Student: The target is a YhcG N-terminal domain-containing protein from Variovorax sp. PBS-H4: MATRKSPVSRKSQKPIGAQALVDDIRSLIADARLHVATTANATLTLLYWRVGQRIRTEVLGGDRAEYGEQIVVTLSRQLSAEHGSGFSDKNLRRMIQFAEVFPDEKIFAHRLCFSYEP

The starting nanobody, numbered sequentially along its chain, is: EVQLLESGGGLVQPGGSLRLSCAASGRTDDILITAWFRQAPGKERELVSEIAWFGATNYADSVKGRFTISRDNSKNTLYLQMNSLKPEDTAVYYCNAFVGSRRSYSDYWGQGTLVTVSS

This is the structural model for those sequences.
């Protein structure tokens, strides 16, 4: 939206008044908002990966497919009640699949890259 | 098991806008990430933007602030709103679905839709 304006390349009389200041401040606000959004994306990605990994290791510890289904249903009921539909049965299964595809958290940083450094 | 059909490409002048659509059908429940890639003549295919099932998005630096990826889950359709188009955006744009399975994944691709930005 607002673009950052350079100061006048040669110093002349008075600097551009309140409009130049407003434009500079707009740029600072936009940069900060982009940084926050990028950080939130990274945090959610790591959260969902770690949730998927933790469930995956629990399921691997049990040999039965029934155990894997039961634990997802149990977690969905408990976590959805506390944190909403983001932890539905369907979304938990997607988190598990996510961890299956990216078994090392450093690998997925390249794909959904945001500020996370390997 | 996932079919992707792009539409919305065409000829547009610099500074113009287009909206691309990608309708997904088949087994869409296992899609983890949907994305737009593009390939300009003589160049390698590159990621333009992607959106994960939980809503997180990513954009190539060259399109940030100009392009917006979105999804309509009721229609199983992925969109790319392209604003402030430049000649450098000329490419075939591909829809991609990244589908997870146990210890593996599959990429599904659409046929591509041509976007030409020219005077």
């Amino acid at each position: 939206m607002a673009t950052r304006k350079s100061p006048v390349s040669r110093k002349s009389q008075k600097p551009i008044g309140a409009q130049a200041l407003v434009d500079d401040i707009r740029s600072l606000i936009a940069d900060a908002r982009l940084h926050v959004a990028t950080t939130a994306n990274a945090t959610l990605t790591l959260l969902y990966w770690r949730v998927g990994q933790r469930i995956r290791t629990e399921v691997l510890g049990g040999d039965r497919a029934e155990y894997g289904e039961q634990i997802v249903v149990t977690l969905s009921r408990q976590l959805s009640a506390e944190h909403g539909s983001g932890f539905s049965d369907k979304n938990l299964r997607r988190m598990i699949q996510f961890a299956e595809v990216f078994p090392d958290e450093k690998i997925f940083a390249h794909r959904l890259c945001f500020s996370y450094e390997p | 098991e996932v079919q992707l059909l792009e539409s919305g490409g065409g000829l547009v002048q610099p500074g113009g806008s287009l909206r691309l659509s990608c309708a997904a059908s088949g087994r869409t429940d296992d899609i983890l990430i949907t994305a737009w890639f593009r390939q300009a003549p003589g160049k390698e295919r590159e990621l333009v933007s992607e959106i994960a099932w939980f809503g997180a998005t990513n954009y190539a630096d060259s399109v940030k602030g100009r392009f917006t990826i979105s999804r309509d889950n009721s229609k199983n359709t992925l969109y790319l709103q392209m604003n402030s188009l430049k000649p450098e955006d000329t490419a075939v744009y591909y829809c991609n679905a990244f589908v997870g399975s146990r210890r593996s994944y599959s990429d599904y691709w659409g046929q591509g839709t041509l976007v030409t930005v020219s005077s």

Tutor: Every structure and outcome here comes from computation, and none from an assay.

Student: If the first mutant changes the binder's alanine 52 to phenylalanine and tyrosine 59 to aspartate, is it worth keeping?

Tutor: Yes, predicted binding improves, making this the best design so far. The starting nanobody has no reliable placement, whereas now Phe52 in CDR2 rests against the target's Phe98. Asp59 finds no lasting partner. The added aromatic surface plausibly anchors the loop, though the changes arrive together.

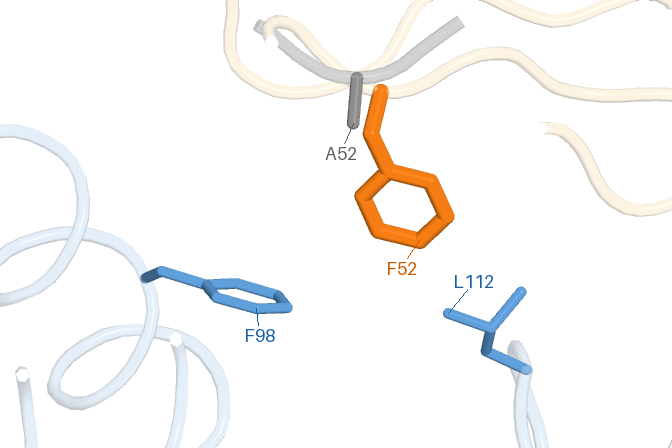
Alanine 52 to phenylalanine near the target's Phe98 and Leu112, with the old side chain gray, the new one orange and target residues blue. The close-ups each come from a single predicted structure, whose polar contacts are dashed; a bond that most other predictions lack is treated as absent in the text.

Student: Briefly, how do leucine 32 to asparagine, tryptophan 53 to aspartate and tyrosine 105 to asparagine affect binding?

Tutor: No real effect is predicted, so they are left out. The binder shifts, and Asn32 in CDR1 hydrogen-bonds to the target's Gln97, where leucine packed. Asp53 trades tryptophan's broad packing and hydrogen bond for a salt bridge with the target's Arg94, while Asn105 in CDR3 loses the target's Val101. Polar gains may offset lost packing.

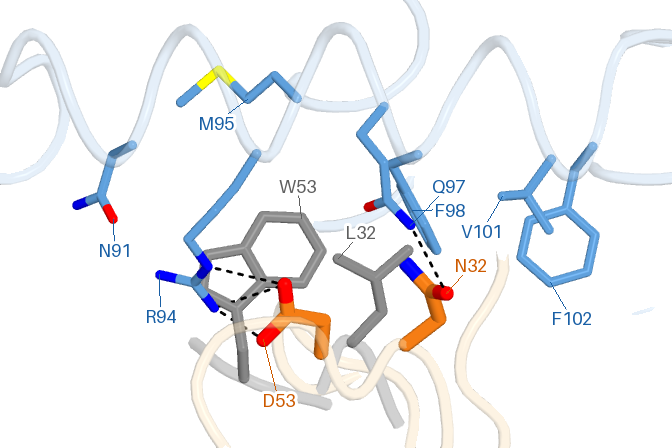
Tryptophan 53 to aspartate and leucine 32 to asparagine, near the target's Arg94, Gln97 and Phe98.

Student: What is expected from leucine 32 to serine, glycine 100 to serine and serine 101 to proline?

Tutor: Probably much weaker binding. The binder's Leu32 lay against the target's Gln97, which its residues 100 and 101 only grazed. The mutant has no dependable placement, so there are no new contacts to explain the drop.

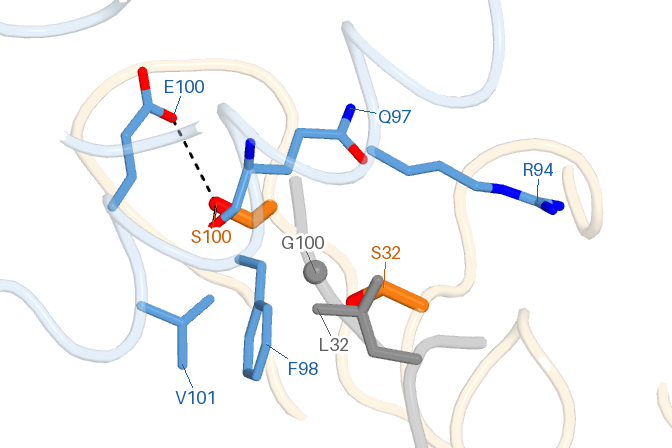
Glycine 100 to serine and leucine 32 to serine, near the target's Gln97 and Val101.

Student: Take aspartate 30 to glutamine, phenylalanine 98 to tryptophan and serine 104 to leucine. Does this mutant or the best design so far bind more tightly?

Tutor: Neither; they look equivalent in the prediction, so nothing is adopted. The binder's Trp98 in CDR3 keeps the target's Val101 but loses Phe102, so the larger ring brings no evident benefit. Positions 30 and 104 give up only glancing contacts.

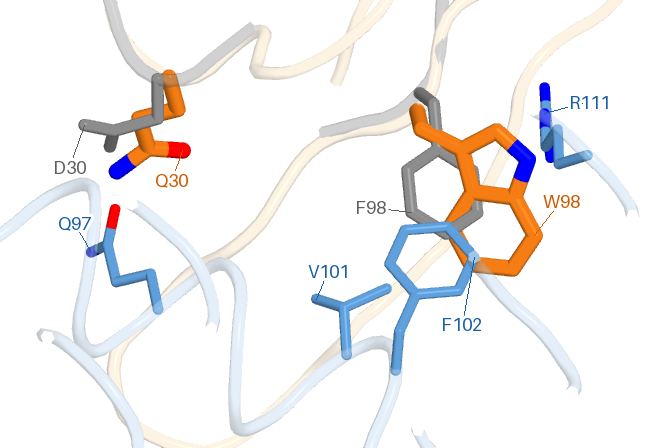
Phenylalanine 98 to tryptophan and aspartate 30 to glutamine, near the target's Gln97, Val101 and Phe102.

Student: In short, what is the expected effect of alanine 56 to histidine with serine 104 to tryptophan?

Tutor: They are expected to diminish binding greatly, and no clear binding arrangement remains. Ala56 in CDR2 sat against the target's Asn41, and Ser104 brushed the target's Val101. Histidine may be too bulky for that spot, but either change could be responsible.

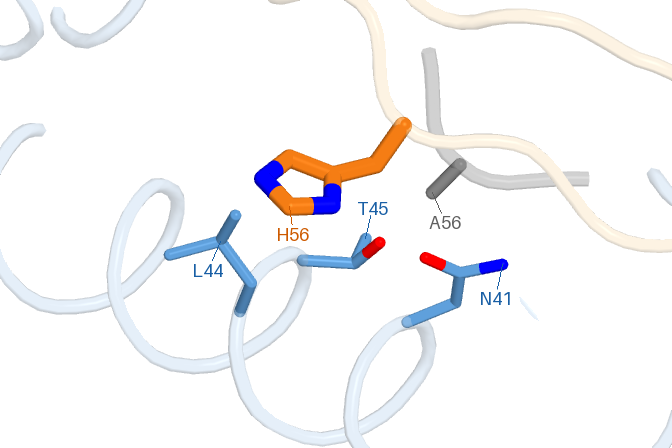
Alanine 56 to histidine, near the target's Asn41, Leu44 and Thr45.

Student: Gain, loss or no change from isoleucine 33 to threonine, glutamate 50 to glycine and phenylalanine 54 to isoleucine?

Tutor: A predicted loss, with the placement now uncertain. Ile33 packed against the target's Phe102, Glu50 formed a salt bridge with its Arg111, and Phe54 covered its Leu44, Thr45 and Tyr48. Removing a charge and hydrophobic surface together could explain the decline.

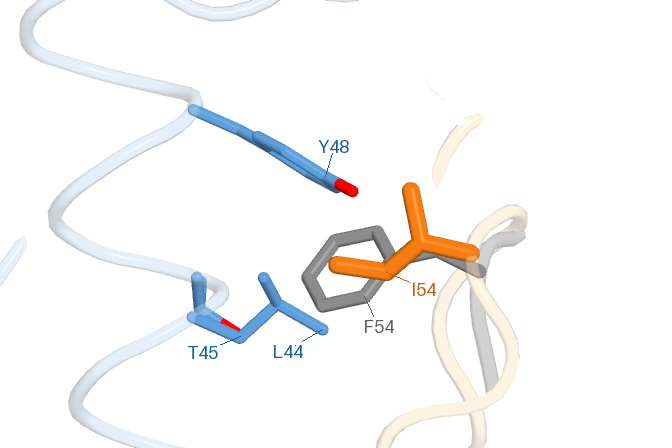
Phenylalanine 54 to isoleucine, near the target's Leu44, Thr45 and Tyr48.

Student: Would tryptophan 53 to leucine with serine 101 to glutamine be worth keeping?

Tutor: Not especially; predicted binding barely moves. Tryptophan hydrogen-bonded to the target's Asn91 and packed against Arg94, Met95 and Phe98, of which leucine retains only Arg94. Gln101 stays marginal. The binder shifts, perhaps compensating as its Asp29 pairs with the target's Lys90 and its Phe52 reaches the target's Phe102 and Phe108.

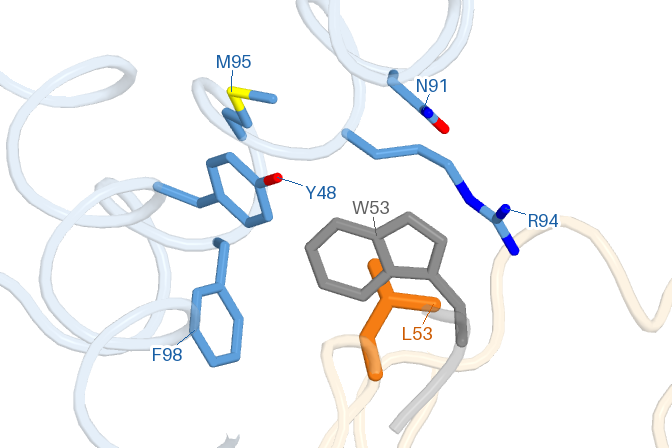
Tryptophan 53 to leucine, near the target's Asn91, Arg94, Met95 and Phe98.

Student: And binding with leucine 32 to isoleucine and phenylalanine 54 to methionine?

Tutor: It is predicted to suffer, and the binder no longer settles clearly. Both replacements stay hydrophobic, so shape may matter: isoleucine branches closer to the backbone than the leucine beside the target's Gln97, and methionine lacks the flat ring that covered the target's Leu44, Thr45 and Tyr48.

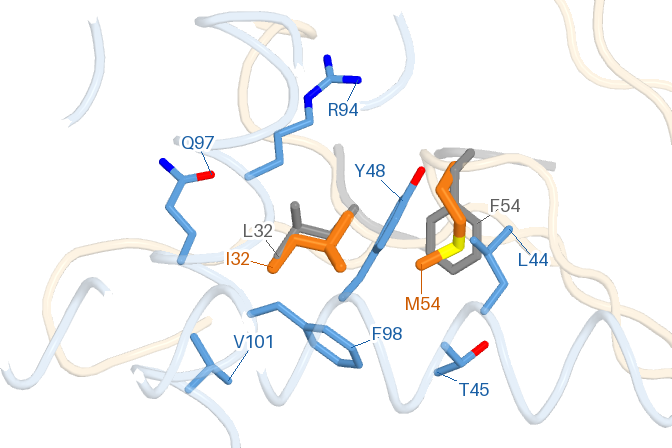
Phenylalanine 54 to methionine and leucine 32 to isoleucine, near the target's Leu44, Tyr48 and Gln97.

Student: What outcome is expected from aspartate 29 to tyrosine and glycine 100 to aspartate?

Tutor: Probably diminished binding, with no reliable placement. The binder's Asp29 made a backbone hydrogen bond to the target's Arg94, and its Gly100 skimmed the target's Gln97 and Val101. An aspartate there might be repelled by the target's nearby Glu100, though that is conjecture.

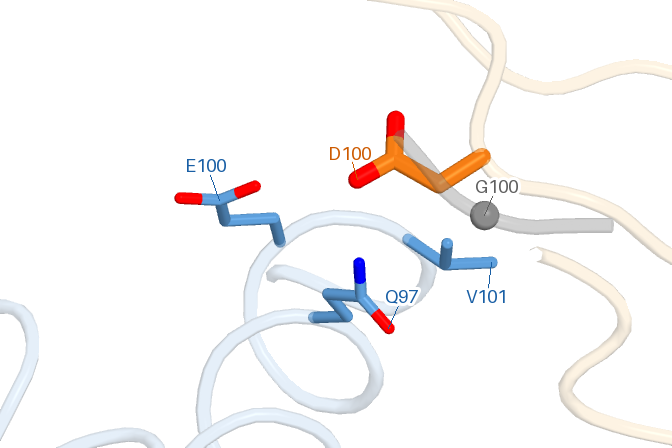
Glycine 100 to aspartate, near the target's Gln97, Glu100 and Val101.

Student: Which binds more tightly, the best design so far or its mutant with phenylalanine 54 to leucine and tyrosine 105 to alanine?

Tutor: The best design so far, by prediction; the mutant cannot be placed confidently. It removes the rings resting on the target's Leu44, Thr45 and Tyr48 and on its Val101. Isoleucine, methionine and leucine at 54 all accompany declines, suggesting an aromatic preference, though none appears alone.

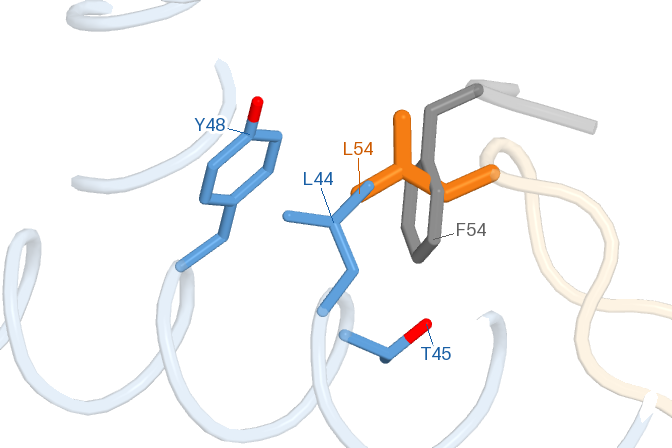
Phenylalanine 54 to leucine, near the target's Leu44, Thr45 and Tyr48.

Student: What effect should I expect from phenylalanine 98 to leucine with arginine 102 to glycine?

Tutor: They are expected to enhance binding, and both join the best design so far. Leu98 keeps the target's Val101 while releasing Phe102. Arg102 hardly met the target's Glu100, but Gly102 makes a backbone hydrogen bond to the target's Gln97, perhaps helped by glycine's flexibility. The binder's Leu32, Trp53 and Asn58 also gain packing against the target's Arg94, Tyr48 and Ser115, respectively.

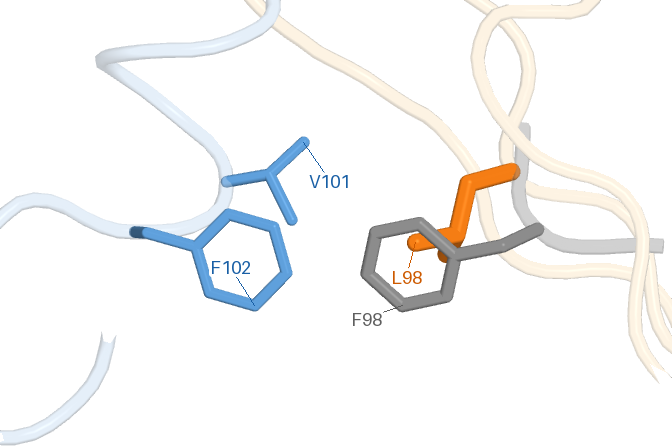
Phenylalanine 98 to leucine, near the target's Val101 and Phe102.

Student: Gain, loss or no change from tryptophan 53 to methionine, asparagine 58 to tryptophan and serine 101 to histidine?

Tutor: A large predicted loss. Met53 keeps the target's Arg94 and Phe98 but loses Tyr48, Met95 and the Asn91 hydrogen bond. Trp58 meets the target's Arg111 and Cys113 instead of Ser115, His101 remains peripheral, and the binder shifts. Earlier mutants tolerate losing Trp53, so that alone may not explain it.

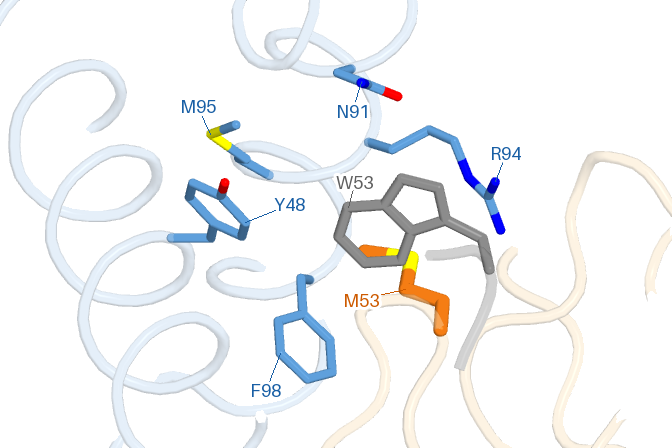
Tryptophan 53 to methionine, near the target's Tyr48, Asn91, Arg94 and Phe98.

Student: Would leucine 32 to tyrosine with isoleucine 33 to valine be worth adopting?

Tutor: No, predicted binding falls sharply and the placement becomes unclear. Leu32 lay against the target's Arg94 and Gln97, and Ile33 against its Phe102. Tyrosine might crowd the first site, or valine might underfill the second; this mutant cannot tell those apart.

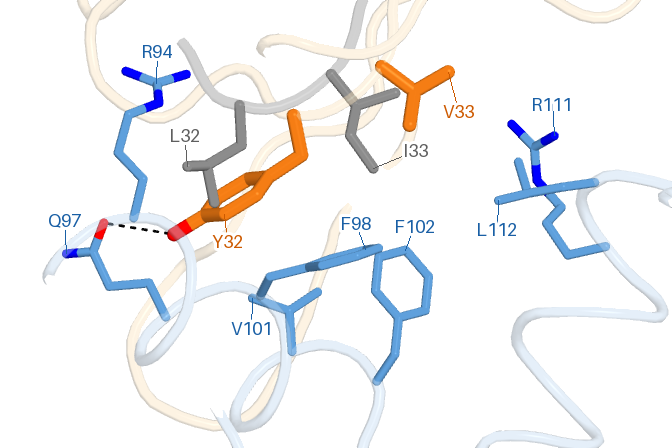
Leucine 32 to tyrosine and isoleucine 33 to valine, near the target's Arg94, Gln97 and Phe102.

Student: Briefly, binding with glycine 100 to serine, arginine 103 to phenylalanine and tyrosine 105 to leucine?

Tutor: Badly impaired, in the prediction. Ser100 gains a hydrogen bond to the target's Gln97, but Phe103 loses arginine's faint contact with the target's Glu100. Where tyrosine packed against the target's Glu100 and Val101, Leu105 merely brushes Gln97 and Val101. CDR2 also loses packing on the target's Thr45 and Asn41, so the losses seem to outweigh the new bond.

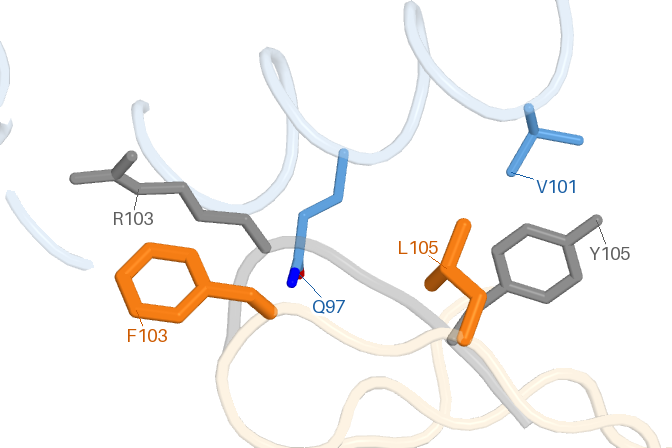
Arginine 103 to phenylalanine and tyrosine 105 to leucine near the target's Gln97 and Val101, with the old binder overlaid on the new pose.

Student: What is expected from aspartate 30 to lysine, glycine 100 to proline and serine 101 to arginine?

Tutor: Probably improved binding, and the best design so far takes all three. Pro100 packs against the target's Gln97, which glycine only grazed, and may stiffen CDR3. Lys30 just reaches the target's Arg94, and Arg101 has no steady partner. The binder shifts, adding hydrogen bonds from its Ile31 backbone to the target's Arg94 and from its Thr57 to the target's Asn41, while its Phe52 gains the target's Leu112. No single change can be credited.

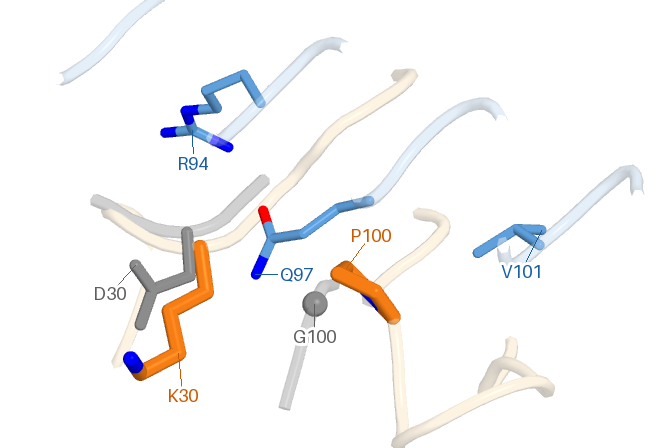
Glycine 100 to proline and aspartate 30 to lysine near the target's Arg94 and Gln97, with the old binder overlaid on the new pose.

Student: With isoleucine 31 to valine, phenylalanine 52 to methionine and arginine 103 to lysine, which binds more tightly, the mutant or the best design so far?

Tutor: They are predicted to be about equal, so nothing is adopted. Val31 preserves the bond to the target's Arg94, as suits a backbone contact. Met52 keeps the target's Leu112 but loses Thr45 and Phe98, and the binder's Leu32 picks up that Phe98. Lys103 no longer sits by the target's like-charged Arg56, which may also compensate.

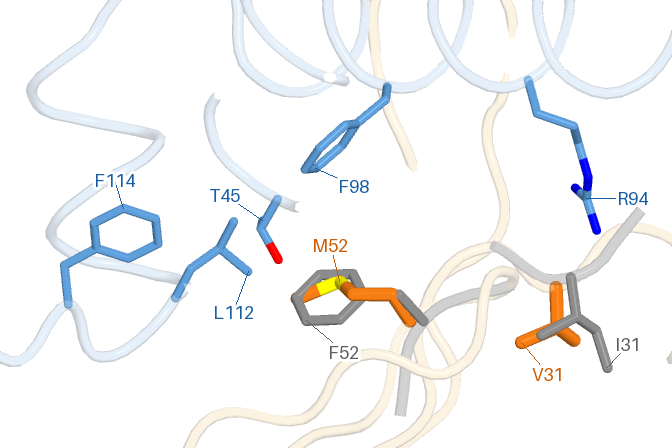
Phenylalanine 52 to methionine and isoleucine 31 to valine, near the target's Arg94, Phe98 and Leu112.

Student: What is the expected effect of alanine 56 to asparagine with tyrosine 105 to tryptophan?

Tutor: They are expected to weaken binding. Asn56 still packs against the target's Asn41 and adds a hydrogen bond to its backbone, while Trp105 keeps the target's Val101. However, the binder's Thr57 loses a hydrogen bond to that Asn41, and its Leu32 leaves the target's Gln97. As with histidine, a larger residue at 56 may disturb the fit.

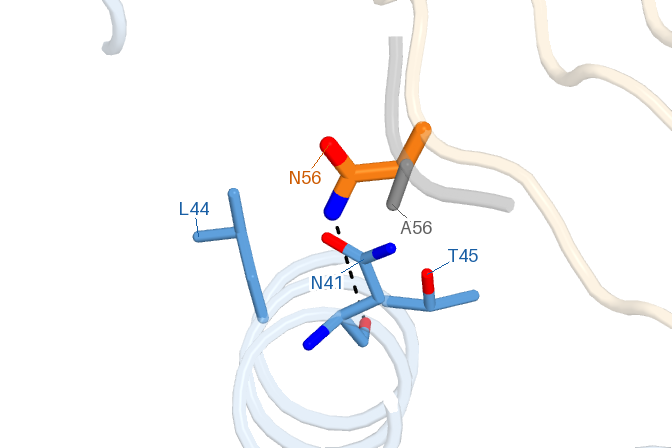
Alanine 56 to asparagine, near the target's Asn41, Leu44 and Thr45.

Student: Gain, loss or no change from phenylalanine 52 to leucine and tryptophan 53 to phenylalanine?

Tutor: A large loss is predicted. Leu52 retains the target's Phe98 but loses Thr45 and Leu112. Phe53 loses the target's Tyr48 and, lacking tryptophan's ring NH, the hydrogen bond to Asn91. The binder's Pro100 also leaves the target's Gln97. Shrinking both neighbours together probably leaves this surface poorly covered.

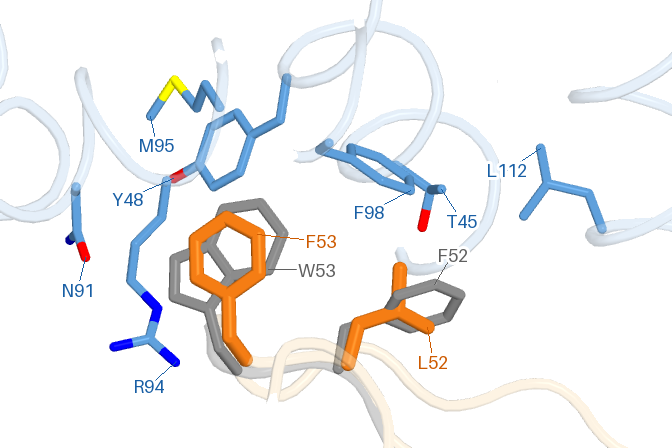
Tryptophan 53 to phenylalanine and phenylalanine 52 to leucine, near the target's Tyr48, Asn91, Phe98 and Leu112.

Student: Would isoleucine 31 to leucine with isoleucine 33 to valine be worth keeping?

Tutor: Not particularly; predicted binding is much the same. Leu31 keeps the backbone bond to the target's Arg94. Val33 loses the target's Phe102 and only skims Leu112, while the binder's Leu32 gains the target's Val101. Valine's tolerance here points to Tyr32 as the likelier problem in their earlier pairing, although the background differs.

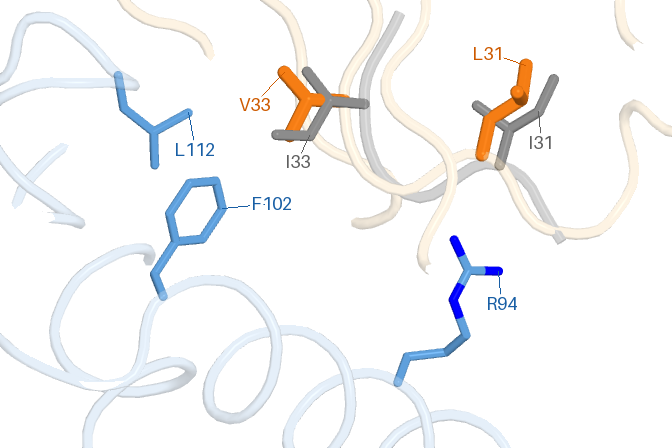
Isoleucine 31 to leucine and isoleucine 33 to valine, near the target's Arg94, Phe102 and Leu112.

Student: Which design is best overall?

Tutor: The one carrying Lys30, Phe52, Asp59, Leu98, Pro100, Arg101 and Gly102. It is predicted to bind far better than the start, with moderate confidence in the interface: EVQLLESGGGLVQPGGSLRLSCAASGRTDKILITAWFRQAPGKERELVSEIFWFGATNDADSVKGRFTISRDNSKNTLYLQMNSLKPEDTAVYYCNALVPRGRSYSDYWGQGTLVTVSS

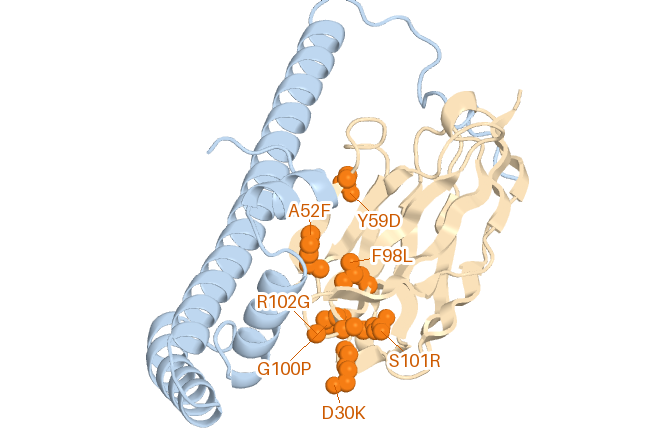
The whole final complex, with the target pale blue, the binder pale orange and side chains that differ from the start as orange spheres.

Student: What does this target want from a binder?

Tutor: The predictions favor aromatic CDR2 side chains against its helices: Phe52 on the target's Thr45, Phe98 and Leu112; Trp53 across its Tyr48, Arg94, Met95 and Phe98, with a hydrogen bond to Asn91; and Phe54 on its Leu44, Thr45 and Tyr48. Beside the target's Asn41, they favor a small Ala56 and a hydrogen-bonding Thr57.

In CDR1, the backbone at 29 and 31 bonds to the target's Arg94, with Leu32 packing alongside and Ile33 on the target's Phe102. In CDR3, the predictions favor Pro100 against the target's Gln97, with Leu98 and Tyr105 against its Val101.

They disfavor losing the ring at 54, enlarging 56, shrinking 52 and 53 together, tyrosine at 32, and serine or aspartate at 100. Since every mutant combines changes, each of these preferences is an inference.